# Side-chain changes in an antibody Fv against a CARDB domain-containing protein

Target, a CARDB domain-containing protein from Pseudomonadota: MASGTLGQADLAATTNTAVYTVPAGKVASFNVNVLNRTTSNVTVRMAISATSSPTNSEFLEYEATVPANGVMERTGLVASAGKNLVIYASSTGVSVNVFGFEE

Starting Fv, numbered sequentially along VH and VL: VH: EVQLQQFGAELVKPGASVKISCKASGYTFTNYFMDWVKQSHGKSLEWIGDITSRAGYAVYNQKFKGKATLTVDKSSSTAYMELRSLTSEDTAIYYCARPSNYGMDHWGQGTSVTVSS VL: DIVMTQSPSSLSVSAGEKVTMSCKSSQSLLYDFSDENLLAWYQQKPGQPPKLLISGASTRASGVPDRFTGSGSGTDFTLTISSVQAEDLAVYYCQNLYGEQKTFGAGTKLELK

Predicted structure:
């Protein structure tokens, strides 16, 4: 059973990144913190998906603005084995941290 | 510069297995999925599956479930595909490709697998 | 699975001519809240791996000449080459990127007369 930091990434621009994948046989409960380290607004997409190209229904955030030097946080997320937390940012300079536990 | 390095040829016997590699460089390996694609001589491209480079979790085309196994080694930034129980129908070129911007923007040169007795 | 149907299977044209080829999907590839289509076009020259040509149905990949244009939405997509060059001899594939199964079309082969 893992707990604490489950995933971290410094995102590439305009690219879907699987920051965290729930291991086989597990269910994960987690929070996501997205930090814009830049002086310009960035947009973010967030999805729980089995694939690199989320479907319409899999998005939690689509083109949400994270202000310059600002933070977006989603809490209380639960996902089953094989699901990815897929994050996309419009520019570089975005940190993603995933915290929680697997059971 | 983003590069996906594959080795060019494998000659194998029917019923055997083969494991082919795709070494990635020039980018953060764990930030991307890796996809595998089959192309038989003179035929279309077939998507085999993808794998998360961070966690090693694979999703397969149903046609290739039981035939192909995808794995990764994060320490060497290398993706692998193993094909088992080879038949002449498995004779093909196998590509690795990196998805980005809703398409596969970088491709390996392909590994030619020839199955003959 | 989403089935991708390309037509025609081959085209034979003279250099400088306009070429249009079709790709149809069995279900919509549209992100309806952003008008983005999860469809890609690839060019494959003999003896080479495929090369990304168009992403999002209409966005040219880096280094792709202006003569290549992708259009369409939902289930009906078109690749147009406004003035074919000798270097454009290739097979062109479309690919669905919506959801789990990333299926390809059968390809359209472009030949010069």
């Amino acid at each position: 059973m893992a707990s604490g930091t489950l995933g971290q990434a410094d995102l590439a621009a305009t690219t879907n990144t699987a920051v965290y994948t729930v291991p086989a046989g597990k269910v994960a409960s987690f929070n996501v913190n997205v930090l814009n380290r830049t002086t310009s607004n960035v947009t973010v997409r967030m999805a729980i998906s089995a694939t690199s190209s989320p479907t319409n229904s899999e998005f939690l955030e689509y083109e949400a603005t994270v202000p310059a030097n600002g933070v977006m946080e989603r809490t209380g997320l639960v996902a089953s084995a094989g699901k990815n937390l897929v994050i996309y940012a419009s520019s570089t300079g975005v940190s993603v941290n995933v915290f929680g536990f697997e059971e | 510069e983003v590069q996906l390095q594959q080795f060019g040829a494998e000659l194998v016997k029917p019923g055997a297995s083969v494991k082919i590699s795709c070494k990635a460089s020039g980018y953060t390996f764990t930030n991307y999925f890796m996809d595998w694609v089959k192309q038989s001589h003179g035929k279309s491209l077939e998507w085999i599956g993808d794998i998360t480079s961070r966690a090693g979790y694979a999703v397969y085309n149903q046609k290739f479930k039981g035939k192909a196994t995808l794995t990764v080694d994060k320490s060497s930034s290398t993706a692998y595909m193993e094909l088992r129980s080879l038949t002449s129908e498995d004779t093909a070129i196998y590509y690795c490709a990196r998805p980005s911007n809703y398409g596969m923007d970088h491709w390996g040169q392909g590994t030619s697998v020839t199955v003959s007795s | 699975d989403i089935v991708m149907t390309q037509s025609p299977s081959s085209l034979s044209v003279s250099a400088g001519e306009k070429v249009t080829m079709s790709c149809k999907s069995s279900q919509s590839l549209l992100y309806d809240f952003s008008d983005e289509n999860l469809l890609a076009w690839y060019q494959q020259k003999p003896g080479q791996p495929p090369k990304l040509l168009i992403s999002g149905a209409s966005t040219r990949a880096s280094g792709v000449p202006d003569r290549f244009t992708g259009s369409g939405s939902g289930t009906d997509f078109t690749l147009t080459i406004s003035s074919v060059q000798a270097e454009d001899l290739a097979v062109y594939y479309c690919q669905n990127l919506y959801g789990e199964q990333k299926t390809f079309g059968a390809g359209t082969k472009l030949e010069l007369k």

All structures and binding outcomes here are computed predictions, and none has been measured.

## Round 1: VH asparagine 31 to phenylalanine

VH Asn31, in CDR-H1, hydrogen-bonds to the target's Asp10 backbone and, through its own backbone, to Thr17. The calculation strongly disfavors phenylalanine. The ring lies against target Ala9 and Thr17, and a backbone bond forms with Ala18, but these apparently cannot replace the original polar contacts.

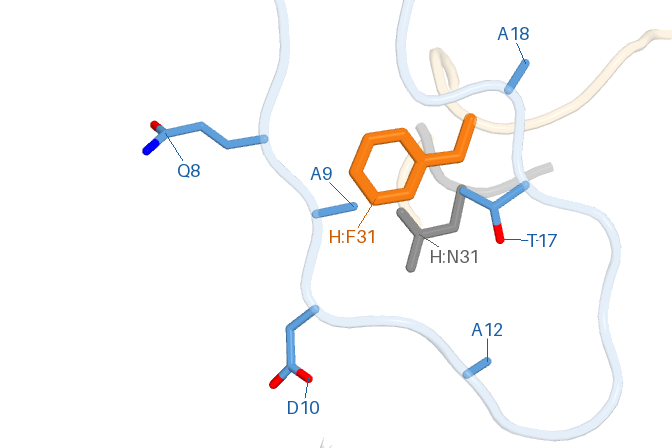
VH asparagine 31 to phenylalanine near target Asp10 and Thr17, with the old side chain gray, the new orange and the target blue. Each close-up shows one of several predicted models, with close polar atoms joined by dashes; a bond that most other predictions lack is treated as absent in the text.

## Round 2: VH aspartate 50 to tyrosine

VH Asp50, in CDR-H2, only grazes target Ser52. With tyrosine the design ranks far worse. No reliable binding arrangement emerges, perhaps because the ring needs more room than the site offers.

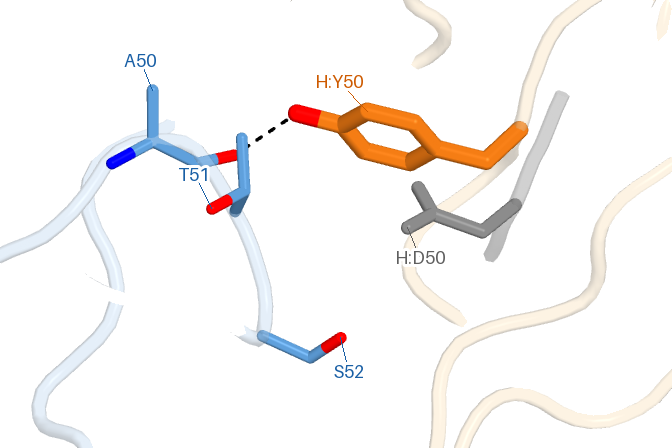
VH aspartate 50 to tyrosine, with target Ala50, Thr51 and Ser52.

## Round 3: VH threonine 52 to leucine

VH Thr52, in CDR-H2, makes slight contact with target Ala18, Thr21 and Asn84. The modelled interface deteriorates sharply. Leucine does settle against Ala18 and Thr21, so the contacts leave the penalty unexplained.

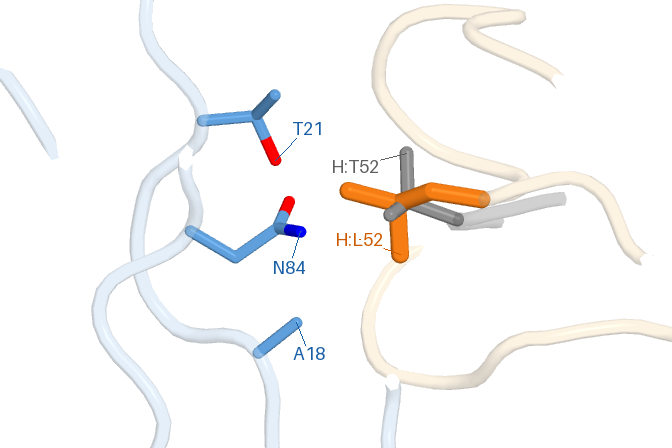
VH threonine 52 to leucine, with target Ala18, Thr21 and Asn84.

## Round 4: VL tyrosine 31 to proline

VL Tyr31, in CDR-L1, hydrogen-bonds to the target's Pro54 backbone and rests against Pro54, Thr55, Phe59 and Tyr62. Proline is far inferior by the score. It merely brushes target Asn56, and VL Glu36 loses its bond to Tyr62. Removing both ring and hydroxyl probably leaves this aromatic patch without its main partner.

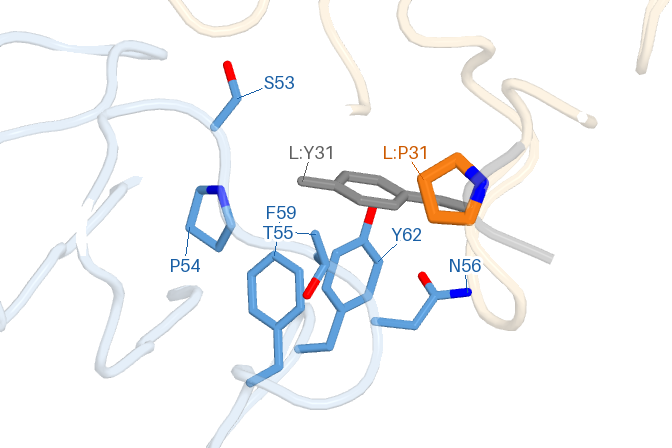
VL tyrosine 31 to proline, with target Pro54, Phe59 and Tyr62.

## Round 5: VL tyrosine 98 to lysine

VL Tyr98, in CDR-L3, leans on target Thr55 and hydrogen-bonds to Asn56. The lysine variant ranks much worse. It holds no lasting target contact, suggesting that a flexible, charged chain substitutes poorly for the ring.

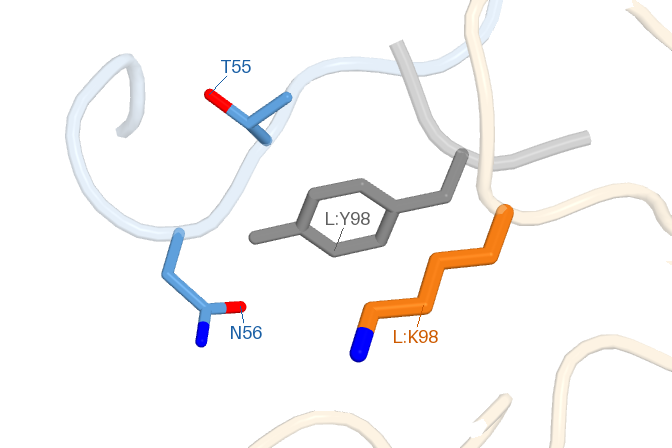
VL tyrosine 98 to lysine, with target Thr55 and Asn56.

## Round 6: VH tyrosine 32 to glycine

VH Tyr32, in CDR-H1, covers target Thr15. Glycine is heavily disfavored by the calculation. The contact disappears, and the added backbone freedom may also loosen the loop.

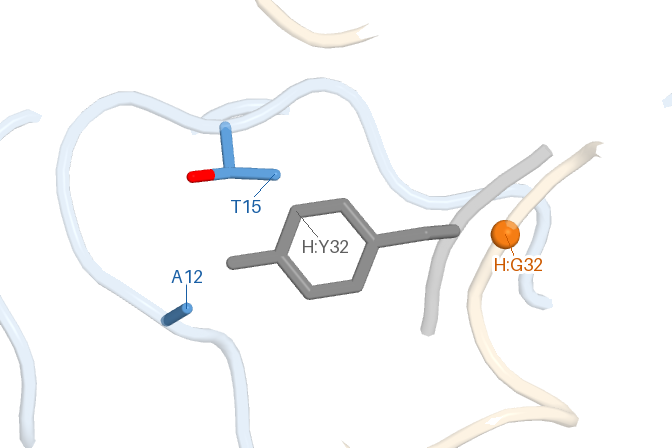
VH tyrosine 32 to glycine, with target Ala12 and Thr15.

## Round 7: VH asparagine 31 to tyrosine

This change returns to VH Asn31, the partner of target Asp10 and Thr17. Tyrosine ranks worse than the working design, though less severely than phenylalanine. It makes the same contacts as phenylalanine but also keeps a hydrogen bond to the Asp10 backbone, which may explain the smaller penalty.

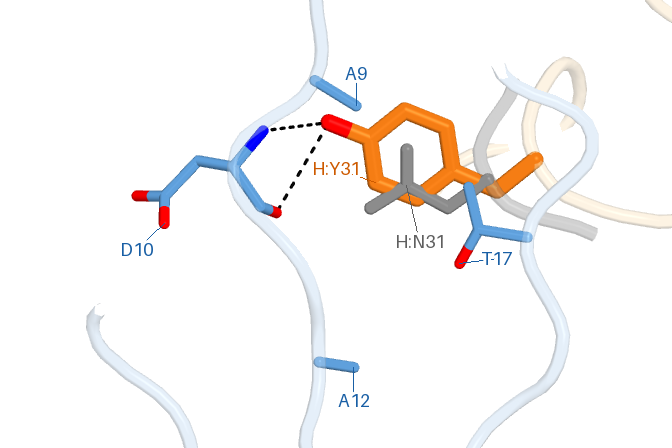
VH asparagine 31 to tyrosine, with target Ala9, Asp10 and Thr17.

## Round 8: VL glycine 99 to tyrosine

VL Gly99, in CDR-L3, shares a backbone hydrogen bond with target Ser53. The modelled interface deteriorates greatly. Tyrosine reaches target Ala50 and Thr51, but the Ser53 bond is lost, as is the bond from VH Tyr102 to target Arg45. The bulk plausibly prevents the close approach that glycine allows.

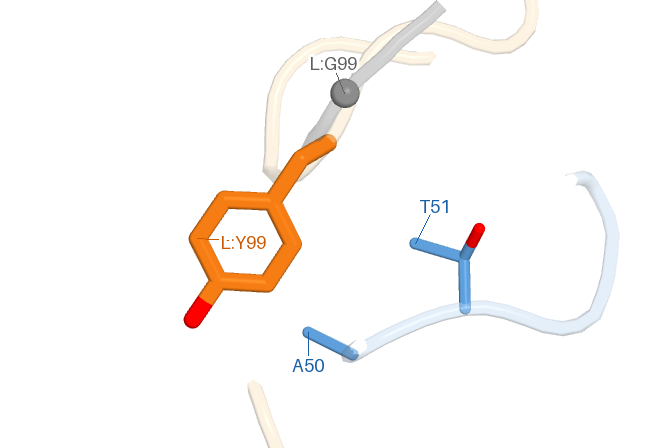
VL glycine 99 to tyrosine near target Ala50 and Thr51, with the old binder laid onto the new pose.

## Round 9: VL serine 34 to glycine

VL Ser34, in CDR-L1, touches and hydrogen-bonds to target Tyr62. The ranking is essentially unchanged, and serine stays. Glycine hardly reaches Tyr62, so the lost bond appears to contribute little.

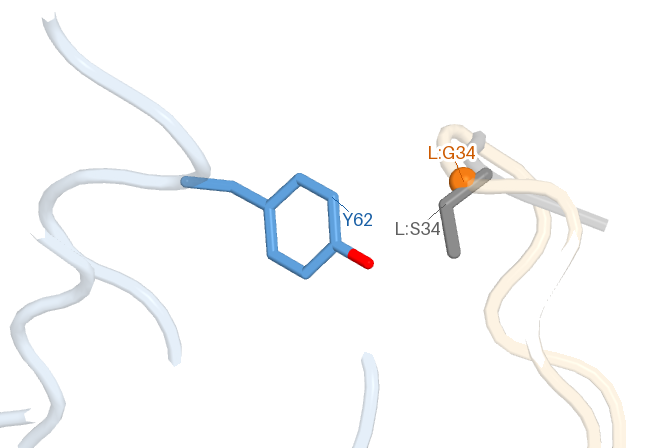
VL serine 34 to glycine, with target Tyr62.

## Round 10: VL leucine 30 to asparagine

VL Leu30, in CDR-L1, bonds to target Asn56 through its backbone. Asparagine is favored by the calculation, and this variant becomes the working design. The new residue has no persistent target contact. Elsewhere, VH Asp50 gains a hydrogen bond to target Ser52, VH Thr52 settles against Ala18, and VH Asn101 forms a backbone bond with Thr14, while VH Asn31 stops resting on Thr17. The benefit may therefore be indirect, through a slight reseating of the Fv.

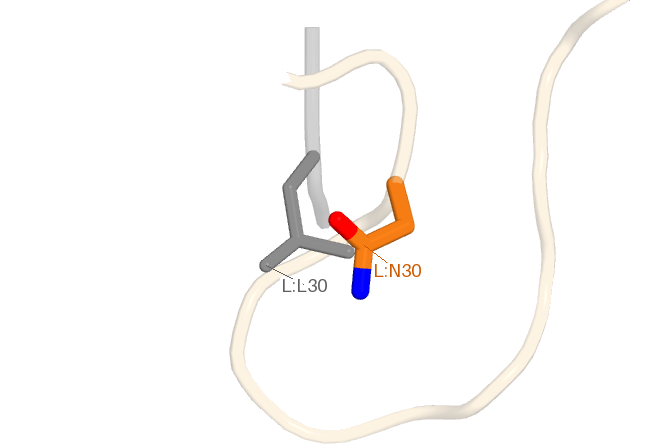
VL leucine 30 to asparagine, with no target residue close enough to draw.

## Round 11: VH phenylalanine 33 to leucine

In the new working design, VH Phe33 of CDR-H1 sits against target Ala18 and Ser52. Leucine ranks far worse. The complex cannot be modelled with confidence, which hints that hydrophobicity alone does not replace the flat ring.

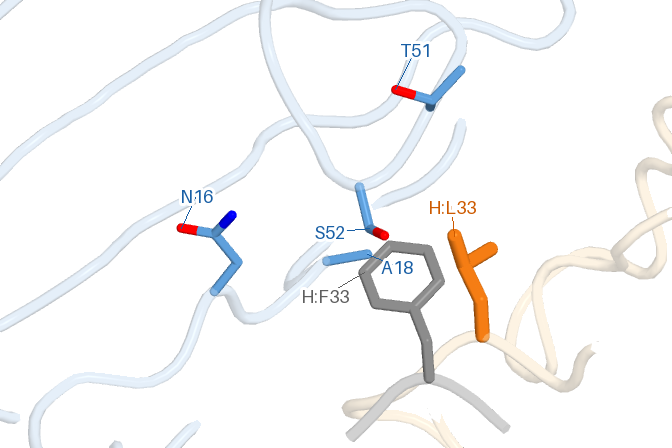
VH phenylalanine 33 to leucine, with target Ala18, Thr51 and Ser52.

## Round 12: VH arginine 54 to tyrosine

VH Arg54, in CDR-H2, hydrogen-bonds to the target backbone at Gln8 and Ala18 and lies along Val19. By the score, tyrosine is greatly inferior. It contacts target Tyr20 instead, and VH Asn31 loses its bonds to Asp10 and Thr17. Arginine's reach and multiple donor groups likely suit this exposed backbone in a way a single hydroxyl cannot.

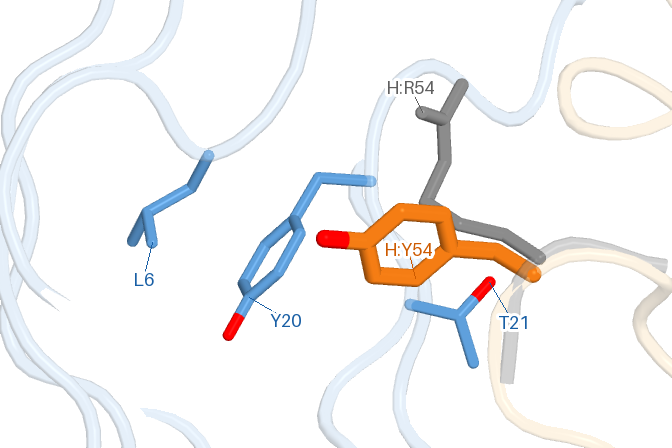
VH arginine 54 to tyrosine near target Tyr20 and Thr21, with the old binder laid onto the new pose.

## Round 13: VH tyrosine 57 to lysine

VH Tyr57, in CDR-H2, rests on target Thr21 and Gly82 and hydrogen-bonds to the Gly82 backbone. The modelled interface improves, and lysine joins VL Asn30 in the working design. Lysine still lies against Thr21 and Gly82 but bonds to the target's Ala50 backbone, while VL Gly99 gains a backbone bond to Ser53. Its hydrocarbon stem seems to preserve the packing while its flexible amine finds another acceptor.

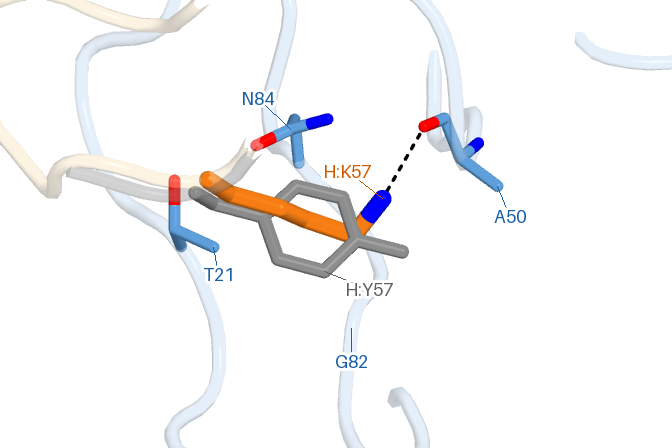
VH tyrosine 57 to lysine, with target Thr21, Ala50 and Gly82.

## Round 14: VL glycine 99 to arginine

VL Gly99 bonds through its backbone to target Ser53 in the current working design. The calculation strongly disfavors arginine. No dependable pose results. As with tyrosine, a large side chain probably crowds the target loop or distorts CDR-L3.

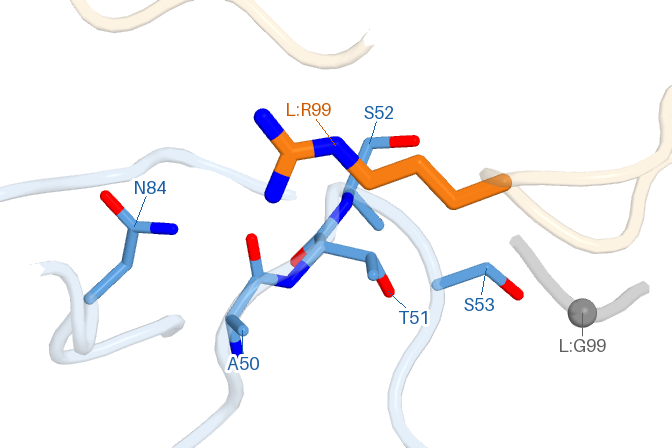
VL glycine 99 to arginine near target Ala50 to Ser53, with the variant laid onto the earlier design's pose.

## Round 15: VH phenylalanine 33 to serine

VH Phe33 still contacts target Ala18 and Ser52. The serine variant ranks worse. Serine scarcely meets Ser52, VH Asp50 loses its bond there, and VH Lys57 no longer rests on target Thr21 and Gly82. The ring may thus support its neighbors, although the contacts do not explain why serine costs less than leucine did.

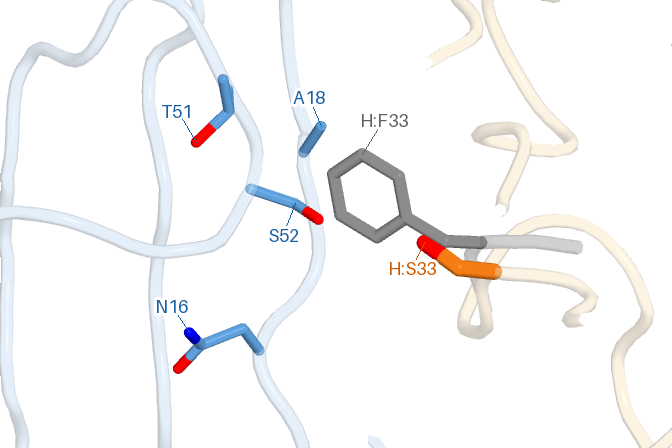
VH phenylalanine 33 to serine, with target Ala18, Thr51 and Ser52.

## Round 16: VH alanine 55 to aspartate

VH Ala55, in CDR-H2, sits against target Thr21. Aspartate is much inferior by the score. It keeps that contact, but VH Asn31 loses its bonds to target Asp10 and Thr17, and VH Thr52 leaves Ala18. A charge without a partner may be shifting VH on the target.

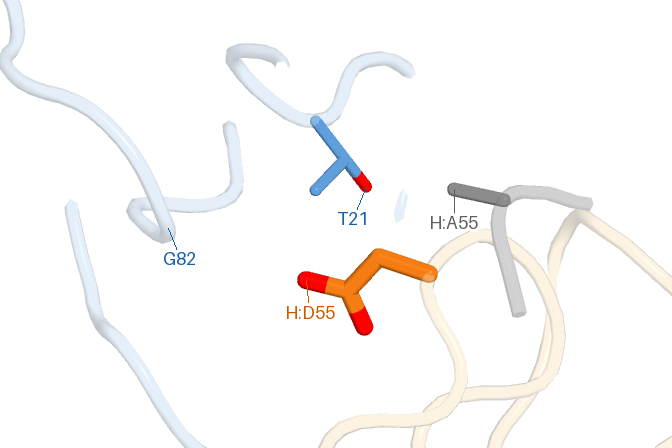
VH alanine 55 to aspartate, with target Thr21 and Gly82.

## The final design

The best design carries VL leucine 30 to asparagine and VH tyrosine 57 to lysine. It ranks far better than the start, and its interface is predicted with confidence.

Final sequence: VH: EVQLQQFGAELVKPGASVKISCKASGYTFTNYFMDWVKQSHGKSLEWIGDITSRAGKAVYNQKFKGKATLTVDKSSSTAYMELRSLTSEDTAIYYCARPSNYGMDHWGQGTSVTVSS VL: DIVMTQSPSSLSVSAGEKVTMSCKSSQSLNYDFSDENLLAWYQQKPGQPPKLLISGASTRASGVPDRFTGSGSGTDFTLTISSVQAEDLAVYYCQNLYGEQKTFGAGTKLELK

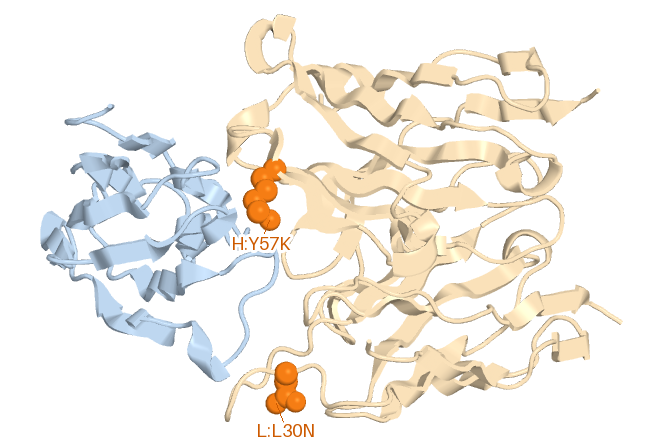
The final complex, with the target pale blue, the binder pale orange and the changed side chains as orange spheres.

## What this target wants from a binder

The predictions favor hydrogen bonds to the target's exposed backbone: VH Arg54 to Gln8 and Ala18, VH Asn31 to Asp10, and VH Lys57 to Ala50. They favor aromatic rings at VH 32 against target Ala12 and Thr15, at VH 33 against Ala18 and Ser52, and at VL 31 against Phe59 and Tyr62. Tyrosine is also preferred to lysine at VL 98, although its contacts do not persist in the final model. VL Glu36 keeps a salt bridge with target Arg45, but its importance is untested.

Small side chains are preferred at VH Asp50, Thr52 and Ala55, and glycine at VL 99 beside target Ser53. At VL 30, asparagine is favored over leucine without a steady contact of its own, while VL 34 tolerates glycine.

The calculations argue against bulk at VH 31, 50 and 52 or VL 99, an acid at VH 55, and the loss of VH Arg54 or the favored rings. Added packing alone is a poor guide, since several larger side chains gain contacts and still rank worse.